Engineer: How does a minibinder hold a site where greasy side chains lie among arginines and exposed backbone? The target is protein ApaG from Bacteroidota.

Target: MNTLITHDIRVSVTPTYRPDHSNPEQGRYVFSYEIIIENLGAEEVRLMRRHWLIQDATGFVREVEGEGVIGQQPVLLPGEKHQYASWCPLDTEIGRMNGTYLMRRETDLSEFKVGIPEFYLIAPYLLN

Starting binder: MSLREELEHMVRLLEEIIEEDAKDDPELRKFLEGWIRKYRALIENLPKVSEKKIAKAFEEVAEEFFPKAFDEYGKRGLSTRMLEKMFV

A model of the two together, with the target as the first chain:
Amino acid sequence: MNTLITHDIRVSVTPTYRPDHSNPEQGRYVFSYEIIIENLGAEEVRLMRRHWLIQDATGFVREVEGEGVIGQQPVLLPGEKHQYASWCPLDTEIGRMNGTYLMRRETDLSEFKVGIPEFYLIAPYLLN
Amino acid sequence: MSLREELEHMVRLLEEIIEEDAKDDPELRKFLEGWIRKYRALIENLPKVSEKKIAKAFEEVAEEFFPKAFDEYGKRGLSTRMLEKMFV
């Protein structure tokens, strides 16, 4: 589990290889990742958008950007956590992800970016 | 966003995916439209069922849909870039 704190928002990420959803013969390697977002600050915040950079083993980088996470724009009161899981398909057995969330402070509608810690996506059979 | 707005957003993403990836593939279109119907059924049940139950069902629909969609795309050799807007 990798963790990063930005502007009193803690983001923790735990990736898992999904052999049940992968097909190596077709070059498809699916990973799930669980994210925990905790508001350590004193003010209510909302997650507005996400921005991912995804790099495979060839070095190719792609971006995913959009509103919310899994269709949601969660609101976190001080001390609250939000947990979600999602998926990332890769064309290679190894890759990595990093990114940011755009958050909005609901008291004054100011926006700020929160870092998502870099994590590696590794098919576990390679670690033998 | 409210739970209704979140579900409606997923339907709009699926409509875009159909237009981009399934324009000339009636079987893939039918598959994706099946998932639109599941999200719409949740929207119709919002006034009839507790929001907690609908939110749980939303989670369960997404968990079932993601792997099946990747599988259907893999069989067709299609890029998953549009699906990633929903799932990544």

Analyst: It has to suit both nonpolar and polar groups. All structures and outcomes here are computed, with no experimental confirmation.

Engineer: Binder Val88 rests against target Trp52 and Val64. Which binds more strongly, Val88Asp or the start?

Analyst: The start, by a wide predicted margin. The variant cannot be placed reliably, probably because this greasy patch disfavors charge.

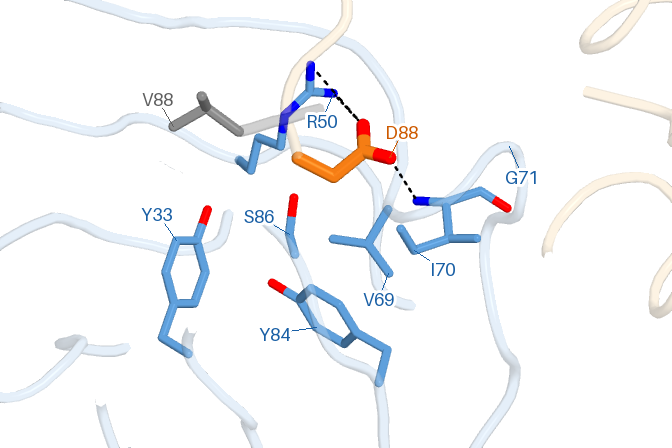
Val88Asp near target Tyr33 and Arg50, with the old side chain gray, the new orange and target residues blue. Dashes in these pictures mark polar contacts in a single prediction; a bond that most other predictions lack is treated as absent in the text.

Engineer: Binder Glu59, in helix 3, makes no lasting contact. What does Glu59Gln do?

Analyst: Predicted affinity rises sharply, making this the working design. Gln59 meets target Ile70 and hydrogen-bonds to the backbone of target Gln83, while binder Glu63 gains a bond to target Ala85. A neutral amide, able to donate hydrogen bonds, plausibly suits this strand better.

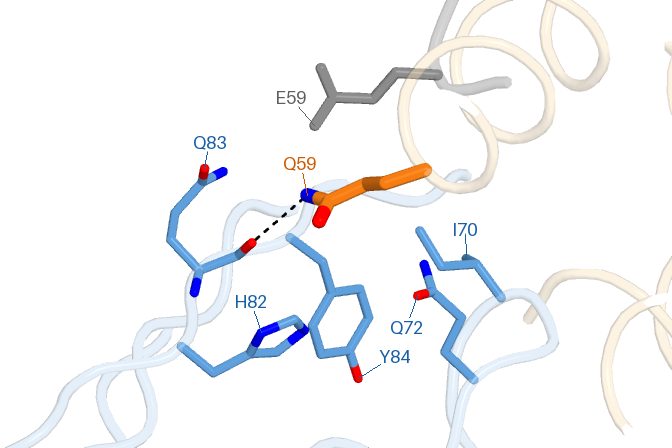
Glu59Gln near target Ile70 and Gln83.

Engineer: Binder Phe66 touches target Ile70, Ser86 and Trp87. Does Phe66Tyr lose affinity?

Analyst: No, predicted affinity is kept, though Phe66 stays. Tyrosine still reaches Ile70 and Trp87, and its hydroxyl apparently adds nothing.

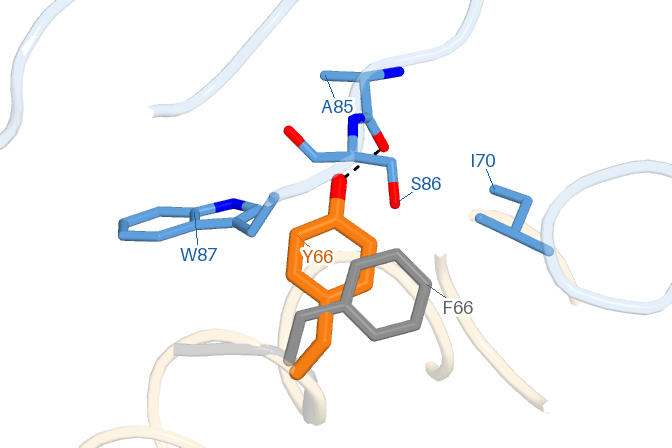
Phe66Tyr near target Ile70 and Trp87.

Engineer: Binder Val88 now contacts target Trp52, Val64 and Cys88. How does Val88Ile rank against the working design?

Analyst: They look equivalent in prediction, so valine stays. Isoleucine also reaches target Ile54, without evident benefit.

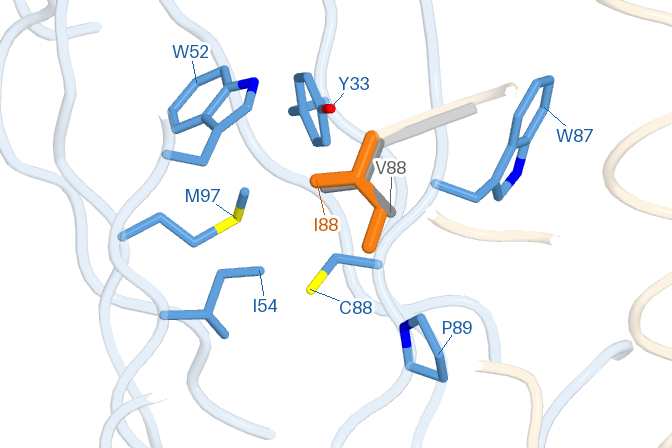
Val88Ile near target Trp52 and Ile54.

Engineer: Binder Glu6, in helix 1, lies against target Gln72 and Gln73, hydrogen-bonding to the latter's backbone. What follows from Glu6Gln?

Analyst: Predicted affinity rises, and the change is carried forward. The contacts are identical, so they don't explain the gain.

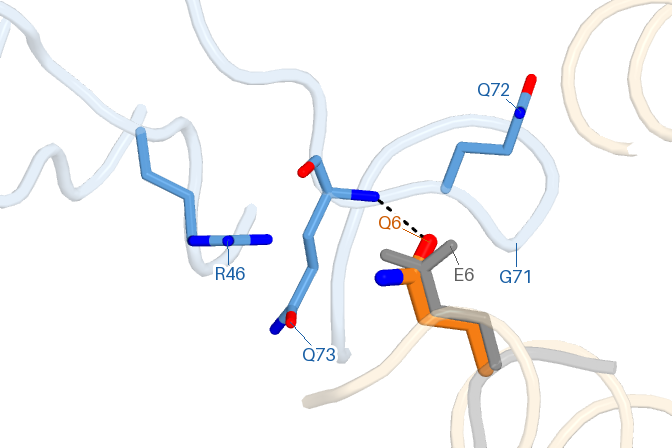
Glu6Gln near target Gln72 and Gln73.

Engineer: Binder Phe66 covers target Ile70 and Trp87, while binder Gly74 grazes target Gln26 and Arg28. Does Phe66Ile/Gly74Asp cost affinity?

Analyst: No, modelled affinity is level, and neither is adopted. Ile66 retains only Trp87, while Asp74 forms a salt bridge with Arg28 and a hydrogen bond with target Asn23. The changes could offset each other or both matter little.

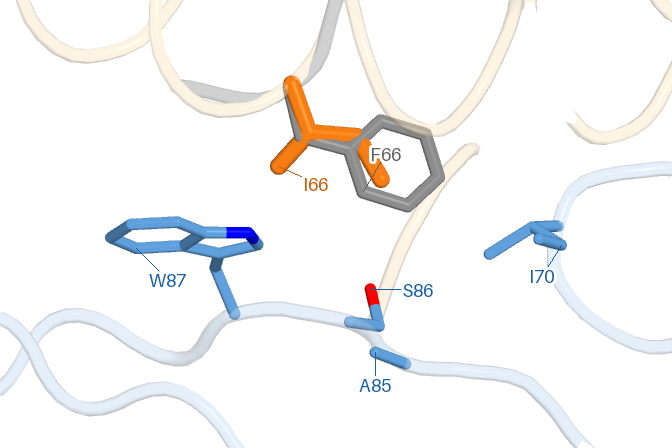
Phe66Ile near target Ile70 and Trp87.

Engineer: Binder Ala62 sits against target Ile70. Which is stronger, Ala62Trp or the working design?

Analyst: The working design is predicted to be far stronger. Tryptophan adds target Trp87, but binder Gln59 and Glu63 lose their bonds to the target backbone. Its bulk may push helix 3 out of position.

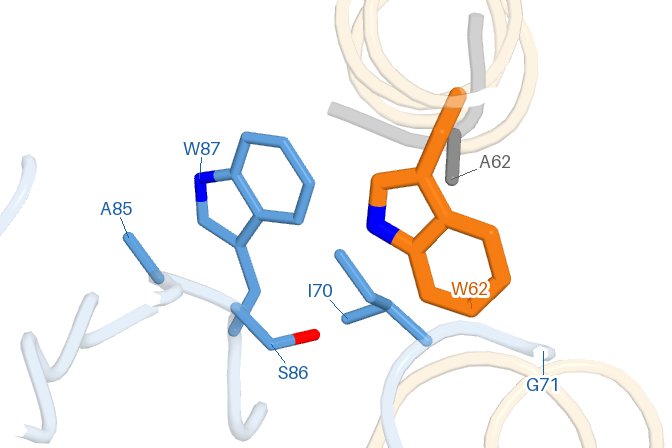
Ala62Trp near target Ile70 and Trp87.

Engineer: Binder Gly74 skims target Arg28, and binder Val88 contacts target Trp52, Val64 and Cys88. Describe the effect of Gly74Glu/Val88Ala.

Analyst: Predicted affinity falls. Glu74 reaches target Asn23 and Arg28. Ala88 gains backbone hydrogen bonds but nestles against Val64 alone. Lost nonpolar contact is a plausible cause, though the changes aren't separated.

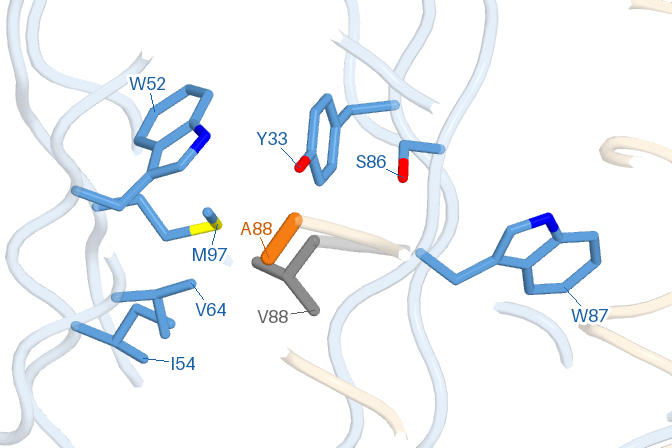
Val88Ala near target Trp52 and Val64.

Engineer: Binder Lys85 and Val88 both bond to target Arg50 through their backbones. Do we lose affinity with Lys85Glu/Val88Trp?

Analyst: Yes, predicted affinity falls steeply. Both bonds persist, but tryptophan leaves target Trp52 and spreads toward target Arg62 and Pro89. It may be too large, although the charge reversal could also contribute.

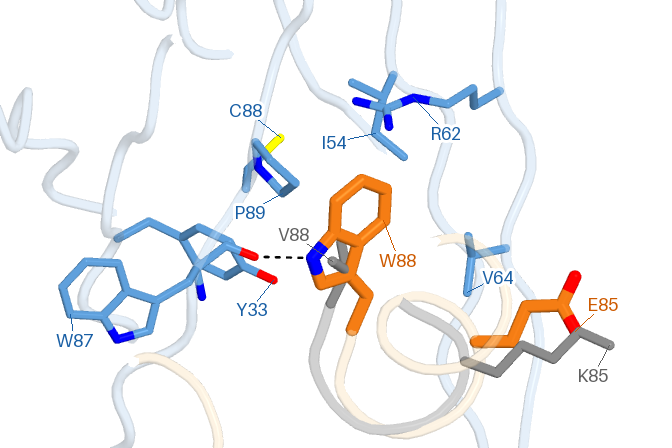
Lys85Glu/Val88Trp near target Arg62, Val64 and Pro89.

Engineer: Binder Ala62 touches target Ile70, and binder Phe70 lies on target Trp87 and Pro89. Rank Ala62Val/Phe70Gln.

Analyst: The working design is expected to bind more strongly. Valine keeps Ile70, but glutamine loses Trp87 and Pro89. Either polarity at binder position 70 or crowding at 62 could be responsible.

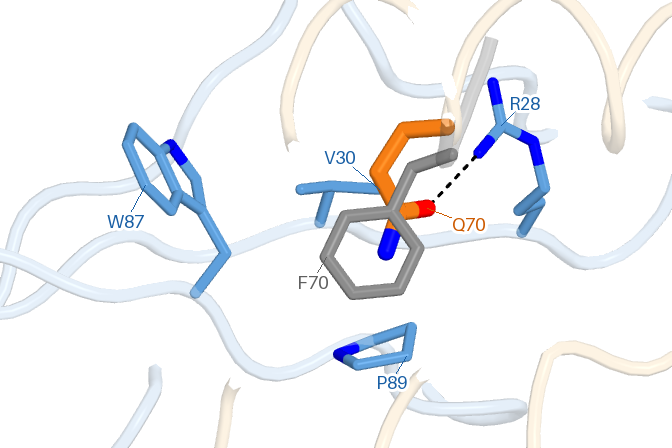
Phe70Gln near target Trp87 and Pro89.

Engineer: Binder Gln6 and Glu63 bond to the backbones of target Gln73 and Ala85, respectively. What does Gln6Lys/Glu63Lys do?

Analyst: Predicted affinity drops sharply, and no dependable bound arrangement emerges. The lysines may disrupt those bonds, but neither can be singled out.

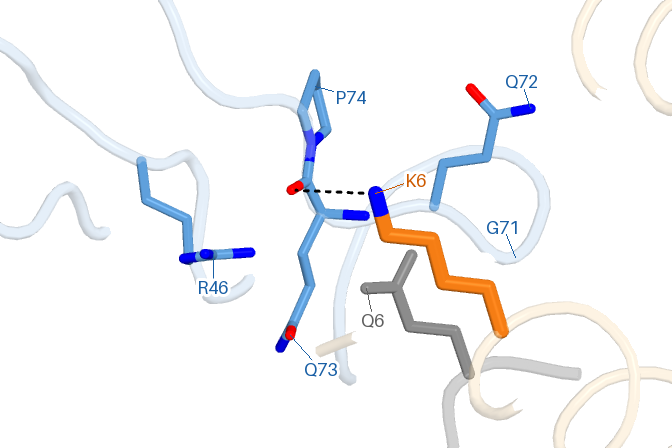
Gln6Lys near target Arg46 and Gln73.

Engineer: Binder Ala62 meets target Ile70, while binder Met86 brushes target Arg50, Ile70 and Gly71. Does Ala62Leu/Met86Glu sacrifice affinity?

Analyst: Yes, the predicted loss is large. Leu62 keeps Ile70 and Glu86 remains peripheral, yet binder Met1, Gln6 and His9 each lose a contact. Added bulk or charge may shift helix 1.

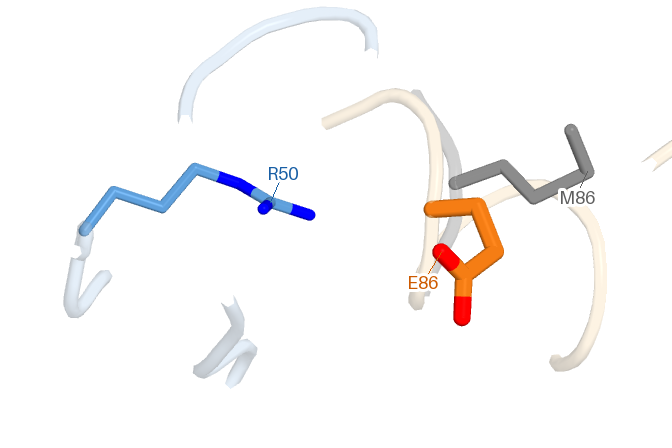
Met86Glu near target Arg50.

Engineer: Return to binder Val88, against target Trp52, Val64 and Cys88. How does Val88Leu compare?

Analyst: The two are computed to be about equal, so valine remains. Leucine lies against target Tyr33, Val64 and Cys88, suggesting that the patch accepts several medium aliphatic shapes.

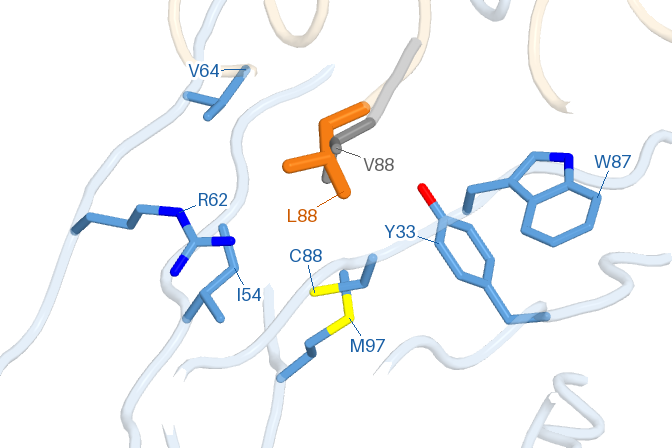
Val88Leu near target Tyr33, Val64 and Cys88.

Engineer: Binder Glu84 forms a salt bridge with target Arg62 and touches target Pro89. What happens with Glu84Asp?

Analyst: Predicted affinity holds steady, and Glu84 stays. Aspartate trades Pro89 for target Val64 and preserves the bridge, which may matter more than length.

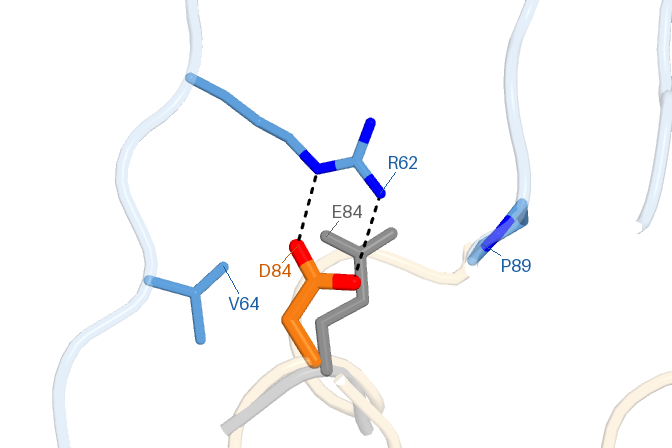
Glu84Asp near target Arg62 and Val64.

Engineer: Binder Phe66 spans target Ile70, Ser86 and Trp87. Does Phe66Val weaken binding?

Analyst: No, predicted affinity is maintained, leaving the working design as it is. Valine touches only Trp87, while binder Glu63 picks up Ile70. The ring seems dispensable.

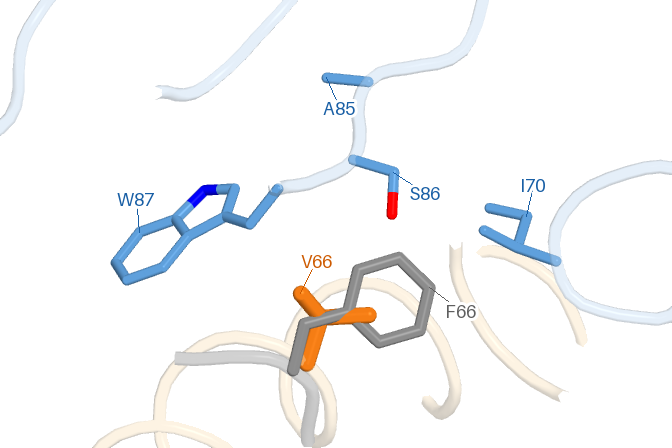
Phe66Val near target Ile70 and Trp87.

Engineer: Binder Phe58 rests on the target loop at Gly71 and Gln72. Rank Phe58Tyr against the working design.

Analyst: The prediction favors the working design. Tyrosine adds hydrogen bonds to the backbone of target Ile70 and Gly71, while binder Glu63 loses its bond to target Ala85. Glu84Asp loses that bond harmlessly, so the cost may instead lie in burying the hydroxyl.

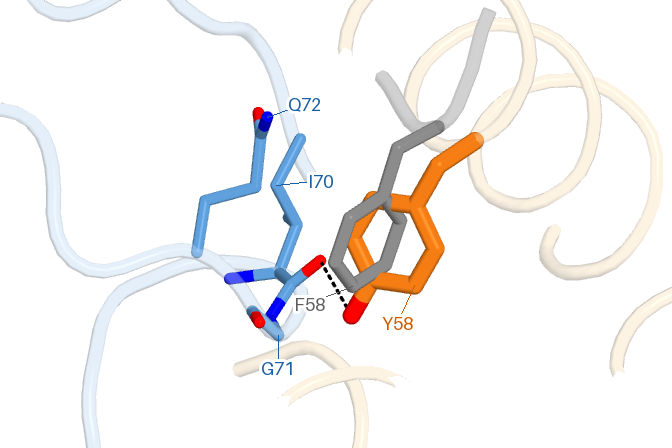
Phe58Tyr near target Ile70, Gly71 and Gln72.

Engineer: Binder Phe66 contacts target Ile70, Ser86 and Trp87, and binder Phe70 covers target Trp87 and Pro89. Describe the effect of Phe66Ala/Phe70Leu.

Analyst: Predicted affinity rises, and both changes are kept. Ala66 touches Trp87, Leu70 retains Trp87 and Pro89, and binder Glu63 and Thr80 gain contacts. Those gains also appear in neutral variants, so they don't explain the result. Smaller side chains may fit better together, but neither change earns the credit alone.

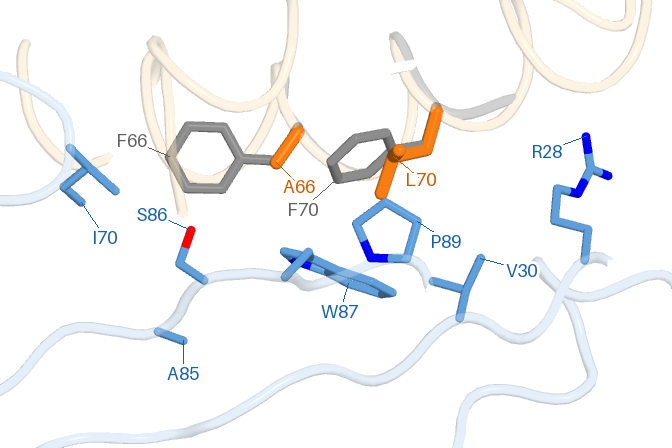
Phe66Ala/Phe70Leu near target Ile70, Trp87 and Pro89.

Engineer: Which design is best overall?

Analyst: The one carrying Glu6Gln/Glu59Gln/Phe66Ala/Phe70Leu, with a confidently modelled interface and far stronger predicted binding than the start.

Its sequence: MSLREQLEHMVRLLEEIIEEDAKDDPELRKFLEGWIRKYRALIENLPKVSEKKIAKAFQEVAEEFAPKALDEYGKRGLSTRMLEKMFV

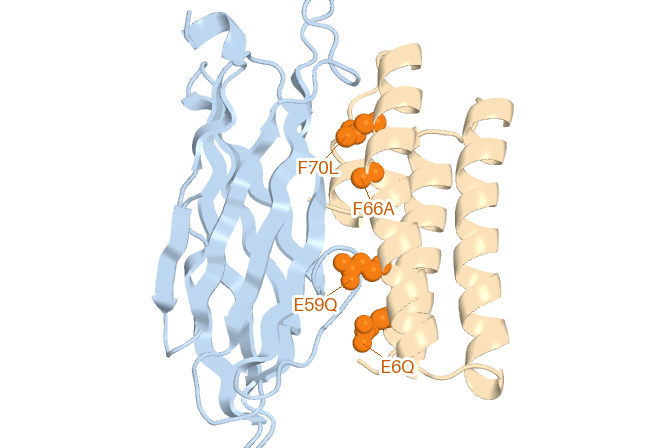
The final complex, with the target pale blue, the binder pale orange and side chains that differ from the start as orange spheres.

Engineer: What does this target want from a binder?

Analyst: The predictions favor glutamine over glutamate at binder positions 6 and especially 59, both facing target backbone. They favor a medium aliphatic residue at 88, against target Val64 and Cys88, and phenylalanine over tyrosine at 58. Along helix 3, they support alanine at 62 beside target Ile70, and a nonpolar residue at 70 over target Trp87 and Pro89. Binder position 66 is tolerant, doing best as alanine paired with Leu70, and either acid at 84 pairs with target Arg62.

They argue against aspartate at binder position 88 and tryptophan at 62. From paired changes only, they also caution against alanine or tryptophan at 88, valine or leucine at 62, glutamine at 70, glutamate at 74, 85 or 86, and lysines at 6 and 63.